The target is 2-C-methyl-D-erythritol 2,4-cyclodiphosphate synthase from Alphaproteobacteria.

Target sequence: MDIRIGNGFDVHAFEEGNSVILGGVKIPHTFKLCGHSDADVVLHAITDAILGALAEGDIGTHFPPDDIKWKDASSDFFLKYAVKLAKNKNFQISNIDCTIICEKPKIKPYAQSIKTNIQNMMGLQDDRVSIKATTTETLGFTGREEGIAALATTILVTG

Starting minibinder: QLTKEEFAERIADSLEAANNEIMEVLEESDDDDDEEEVKEVIQAVLENAEDDVQDIIEEYESQ

A model of the two together, with the target as the first chain:
Amino acid sequence: MDIRIGNGFDVHAFEEGNSVILGGVKIPHTFKLCGHSDADVVLHAITDAILGALAEGDIGTHFPPDDIKWKDASSDFFLKYAVKLAKNKNFQISNIDCTIICEKPKIKPYAQSIKTNIQNMMGLQDDRVSIKATTTETLGFTGREEGIAALATTILVTG
Amino acid sequence: QLTKEEFAERIADSLEAANNEIMEVLEESDDDDDEEEVKEVIQAVLENAEDDVQDIIEEYESQ
Repeated sequence: MDIRIGNGFDVHAFEEGNSVILGGVKIPHTFKLCGHSDADVVLHAITDAILGALAEGDIGTHFPPDDIKWKDASSDFFLKYAVKLAKNKNFQISNIDCTIICEKPKIKPYAQSIKTNIQNMMGLQDDRVSIKATTTETLGFTGREEGIAALATTILVTG
Repeated sequence: QLTKEEFAERIADSLEAANNEIMEVLEESDDDDDEEEVKEVIQAVLENAEDDVQDIIEEYESQ
């Protein structure tokens, strides 16, 4: 049996807008996240965790940020690519644990929707995805409400 | 030789240490123009934790 761990971390700053997209769920807010495509920091962190566990680099390795072909690609495309790559290498994704680091908007009311959306994108069962939220207690750029960060961990197993 | 309990405990300790370091980096972050610098520091923390965890996995699987 081959067991691999992967971790992903992503952060996006706020810019003018009226909603954020986290785990494919649109959440009303007084800002949006700055970045390519939908700037879904949750899906990017999970994608990087999967690619890291496979020793396949990160999103930028597969989808260079300066390549105009990917400029407006949705983040679920990147996630589905990483899931397919894992399956092609005979890995099963055992579980995902994701922490959203965010002062505002409050994540708890949306956590179940985020979890369900990720489960559907990845084809994972109910007890295989965990979505948690925390703040940095008003400290640092997340605490100053300047952006949102996400940290994801995954376990892949062969077999 | 690692027991199953020691294996699980060492994995958890490595990940807890990495998480504590990541939260400290985020809490101490200055100016919003440092976003990419913060990402690089956190990626290095994650890479070190992954190396530690991989070493523990290899030790456990090789016994």

Every structure and outcome here is a computed prediction, and none rests on a binding measurement.

The binder's L26 packs against target F9, I101 and F141, S29 hydrogen-bonds with F141 and R144, and I42 touches F9. After L26A, S29L and I42R, is predicted binding up, down or flat?

Down, and the starting design stays. The variant has no reliable pose, so contacts cannot explain the result, though shrinking L26 and putting a charge beside F9 could both spoil nonpolar packing.

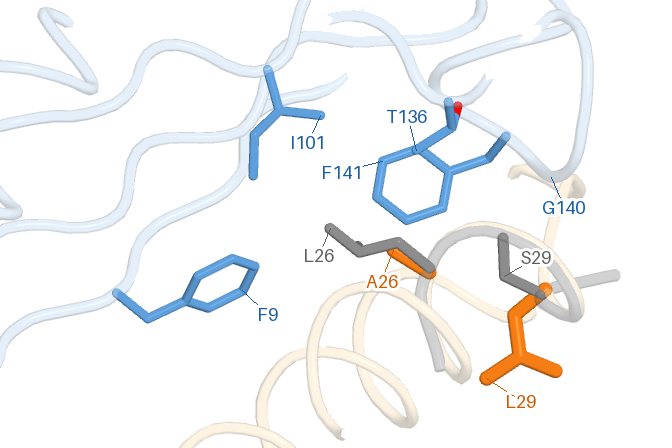
L26A and S29L are overlaid on the earlier pose near target F9, I101 and F141, with old side chains gray, new ones orange and target residues blue. The close-ups each come from a single predicted structure, whose polar contacts are dashed; only those that persist from model to model count as bonds in the text.

The binder's E27 lies against target T136 and L139, with a backbone hydrogen bond to G140, and V38 touches F141. Is predicted binding impaired by E27R with V38A?

Not at all; it's enhanced, and both mutations are kept. R27 retains the packing and forms a salt bridge with target E137, while A38 still touches F141. Charge pairing is a likely, though untested, explanation.

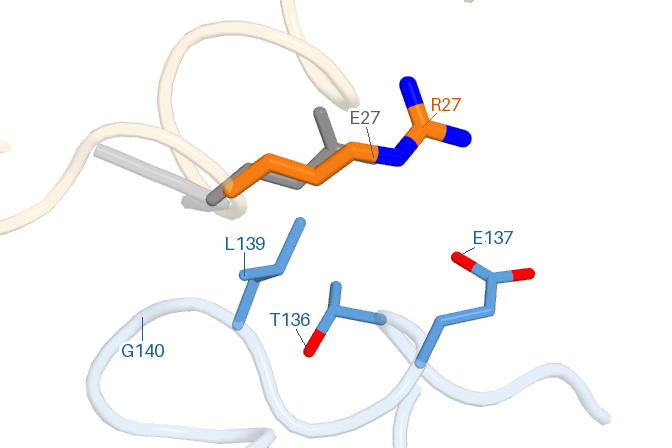
E27R is shown with target T136, E137, L139 and G140.

The binder's D34 has no lasting target contact, and E35 rests on target F141. Would you expect D34P with E35P to help engagement?

No, predicted engagement seems unaffected, and neither is kept. P34 stays clear of the target, P35 only grazes F141, and binder D31 settles against R144.

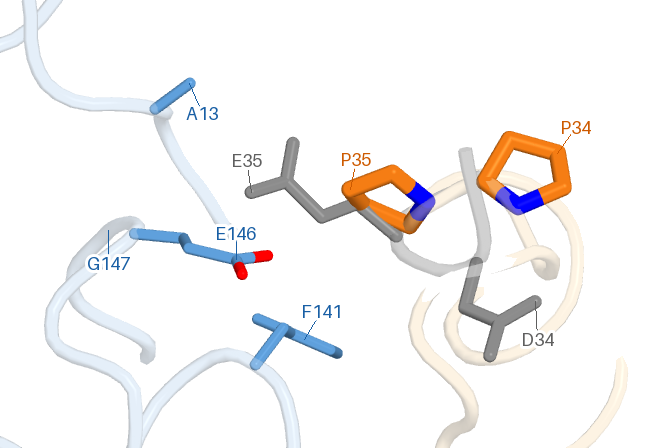
D34P and E35P are shown near target A13, F141 and E146.

With binder E35 still on target F141 and Q54 just brushing I3, do E35P and Q54Y send predicted binding up, down or flat?

Sharply up, and both carry forward. P35 packs on target V11 and F141. Y54 covers M1, R4 and I5 and hydrogen-bonds to I5's backbone, while binder E61 gains bonds to the D2 and I3 backbone. The tyrosine's broad contact may matter most, although it is not tested alone.

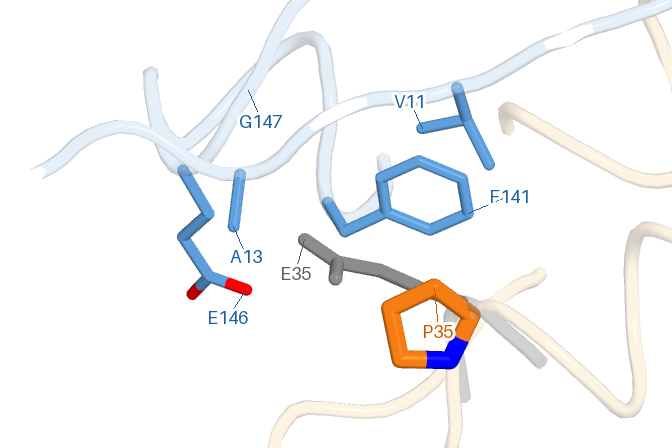
E35P is shown near target V11, A13 and F141.

The binder's P35 touches target V11 and F141, and I42 touches F9. Do P35A and I42Q impair predicted binding?

Yes, and both are dropped. A35 reaches only V11, Q42 sets a polar amide against F9, and binder R27 loses its salt bridge. Poorer nonpolar coverage of the two phenylalanines may be responsible.

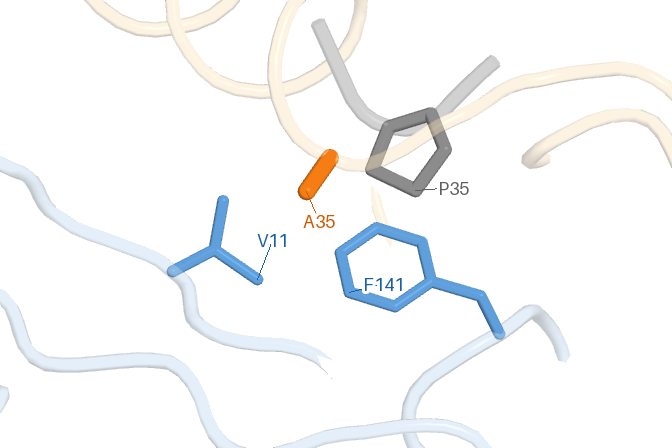
P35A is shown with target V11 and F141.

The binder's N19 scarcely reaches target L151. Would you expect N19K to help engagement?

Yes, it should help, and it joins the best design so far. K19 packs on target T99 and L151 and hydrogen-bonds to T99. Its reach apparently outweighs both the nearby positive charge of target K132 and the loss of binder E61's bond to D2.

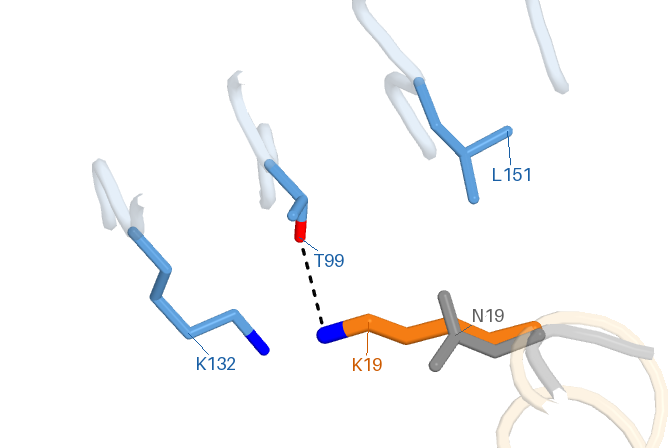
N19K is shown with target T99, K132 and L151.

The binder's M23 packs on target I101 and T134, while R27 contacts T136, L139 and G140 and pairs with E137. Is predicted binding up, down or flat after M23A and R27E?

Far down, so neither stays. A23 loses contact, E27 keeps its packing but loses the bonds to E137 and G140, and binder K19 leaves T99. Lost packing and an acid near E137 probably both hurt.

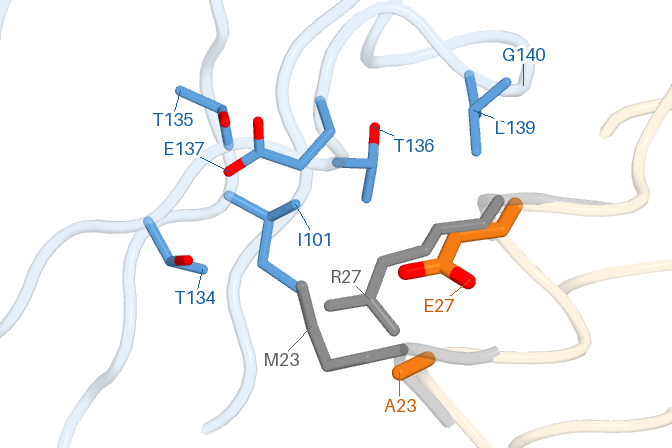
M23A and R27E are shown with target I101, T134, T136 and E137.

The binder's K19 engages target T99 and L151, and I57 packs on I3. Is predicted binding impaired by K19R with I57Q?

Yes, severely, and both are discarded. R19 only skims L151, Q57 hardly meets I3, and binder Y54 loses R4. Arginine seems a poor substitute for lysine here, and glutamine a poor partner for I3, but their shares cannot be separated.

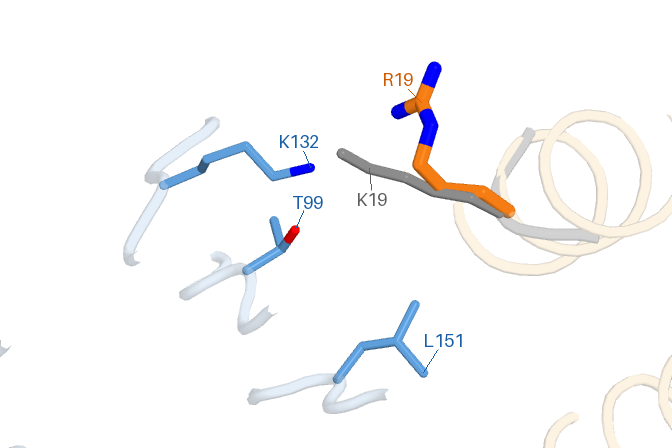
K19R is shown with target T99, K132 and L151.

The binder's M23 touches target I101 and T134, D30's backbone bonds to R144, and K39 packs on F9 and V11 while pairing with D10. Would you expect M23L, D30A and K39L to help?

No, predicted engagement is about the same, and none is kept. Both leucines preserve the packing, and A30 keeps the backbone bond. The D10 salt bridge and binder K19's hydrogen bond disappear, perhaps offset by binder L15 meeting T153 and I22 meeting F9.

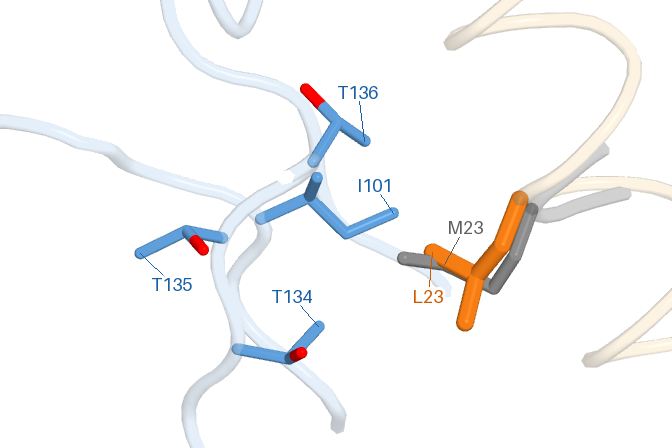
M23L is shown with target I101, T134 and T136.

The binder's K19 holds target T99 and L151, while Y54 packs on R4 and I5 and bonds to I5's backbone. Do K19R and Y54F move predicted binding up, down or flat?

Down, and neither carries forward. R19 trades its contacts for a salt bridge with target D97, still close to K132. F54 makes no stable contact, suggesting that tyrosine's hydroxyl helps anchor the ring.

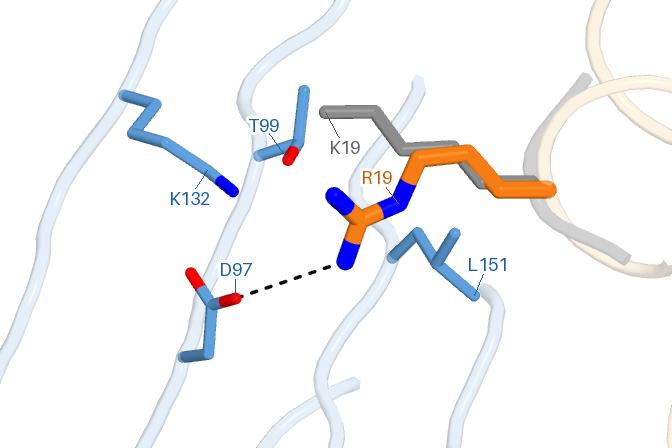
K19R is shown with target D97, T99, K132 and L151.

The binder's R27 pairs with target E137 beside T136, L139 and G140, L46 packs on N7 and L151, and E61 bonds to I3's backbone. Do R27Y, L46I and E61P impair predicted binding?

Yes, greatly, and all are dropped. Y27 still packs but loses the E137 and G140 bonds, I46 misses L151, and P61 makes no lasting contact. Binder K19 also leaves T99 and L151. The losses probably add up, and proline may distort the helix end.

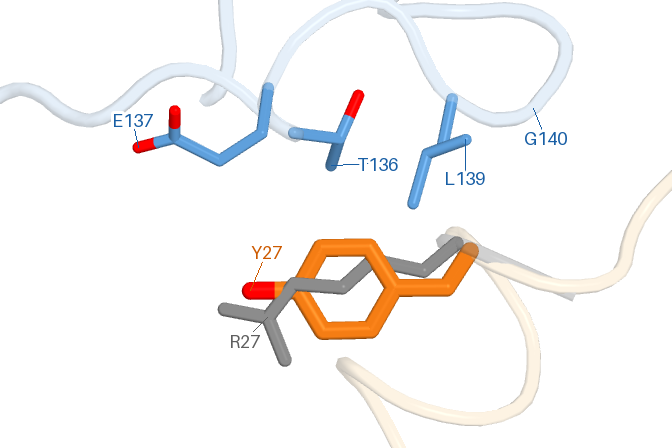
R27Y is shown with target T136, E137, L139 and G140.

The binder's L26 touches target F9, I101 and F141, V53 touches I5, and I57 touches I3. Would you expect L26I, V53I and I57N to help engagement?

No, they should hinder it badly, and none stays. I26 adds target T136 and T142, and I53 retains I5, but N57 loses I3. Binder L15 also leaves I5, and Y54 loses R4 and its hydrogen bond. Loosening along this target strand likely outweighs the added packing.

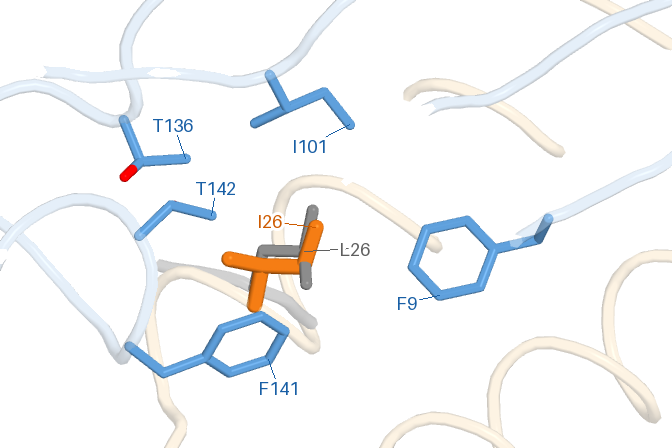
L26I is shown with target F9, I101, T136, F141 and T142.

The binder's D30 hydrogen-bonds to target R144 through its backbone. Is predicted binding up, down or flat with D30G?

Flat, so the best design so far stands. Glycine makes the same bond, suggesting that this side chain is dispensable.

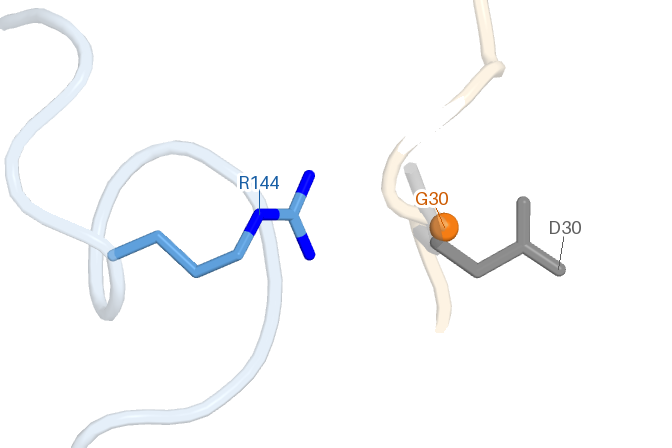
D30G is shown with target R144.

The binder's I22 packs on target L151, S29 touches F141 and bonds with it and R144, and I42 touches F9. Is predicted binding impaired by I22M, S29N and I42V?

No, it's preserved, though none is adopted. M22 adds F9, N29 adds another bond to R144, and V42 retains F9. These gains may be cancelled as binder K19 loses L151 and D31 loses its salt bridge with R144.

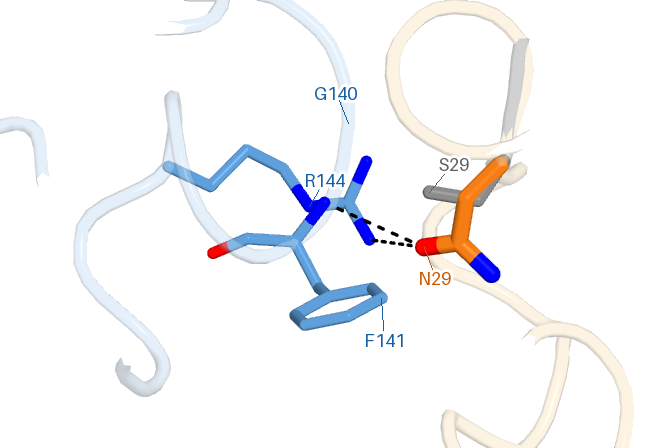
S29N is shown with target G140, F141 and R144.

The binder's D30 bonds to target R144, D31 pairs with R144 but lies near negatively charged E146, and E61 bonds to I3's backbone. Would you expect D30G, D31E and E61L to help?

Yes, they should help, and all are kept. G30 retains its bond, E31 packs on R144 without the salt bridge or the close approach to E146, and L61 brushes M1 and I3. Since D30G alone changes little, the other two probably contribute. Eased repulsion is possible, but the contacts offer no clear explanation.

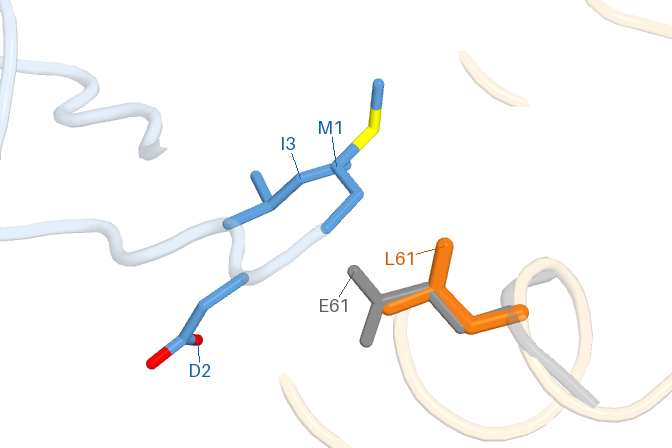
E61L is shown with target M1, D2 and I3.

The binder's V53 packs on target I5, Y54 holds R4 and I5, and I57 packs on I3. After V53E, Y54H and I57K, is predicted binding up, down or flat?

Steeply down, and all are discarded. E53 puts a charge against I5, and H54 loses contact. K57 pairs with target D2 and bonds to I3's backbone, but binder L15 leaves I5 and E50 loses a bond to N7. The new polar contacts apparently cannot replace the nonpolar packing and the tyrosine.

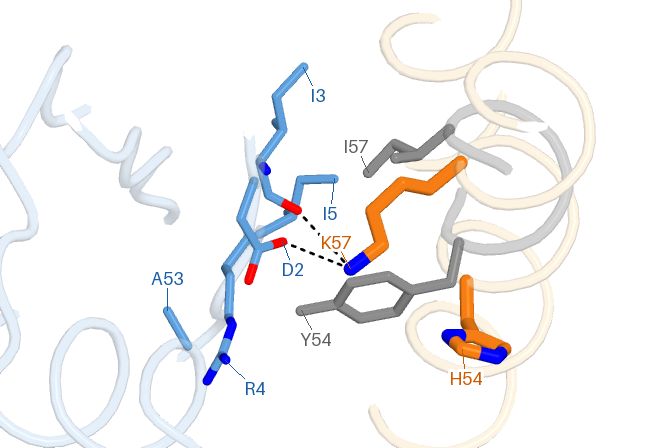
Y54H and I57K are shown with target D2, I3, R4 and I5.

The best design overall carries N19K, E27R, D30G, D31E, E35P, V38A, Q54Y and E61L. It has a confidently modelled interface and is predicted to bind far better than the start.

Final sequence: QLTKEEFAERIADSLEAAKNEIMEVLRESGEDDDPEEAKEVIQAVLENAEDDVYDIIEEYLSQ

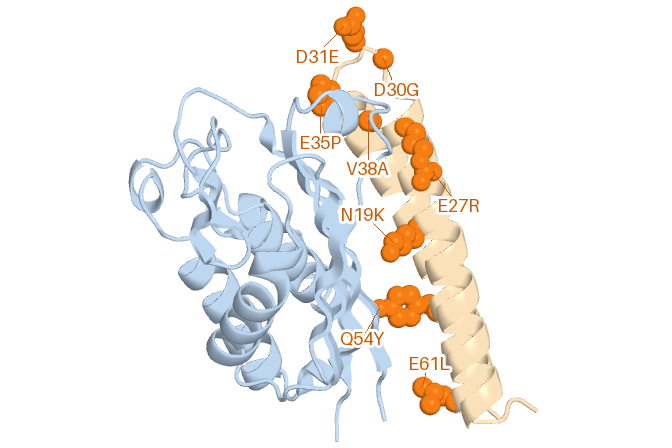
The final complex has the target in pale blue, the binder in pale orange and the changed side chains as orange spheres.

The predictions favor nonpolar binder side chains over the target's exposed strands and nearby F141: F7 and I57 on I3, L15 and V53 on I5, I22 and L46 on L151, M23 and L26 on I101, and L26, P35 and I42 around F9 and F141. Among polar groups, they favor lysine at binder position 19 for target T99, arginine at 27 for E137, and tyrosine at 54 for R4 and I5. Binder E50 and S29 supply hydrogen bonds throughout most variants' starting points, to N7 and to F141 and R144 respectively, while position 30 seems to need only its backbone.

Although mostly from combined mutations, the predictions argue against shrinking binder positions 23 or 26, placing polar or charged residues at 42, 53 or 57, and replacing K19, R27 or Y54, even with a close chemical relative.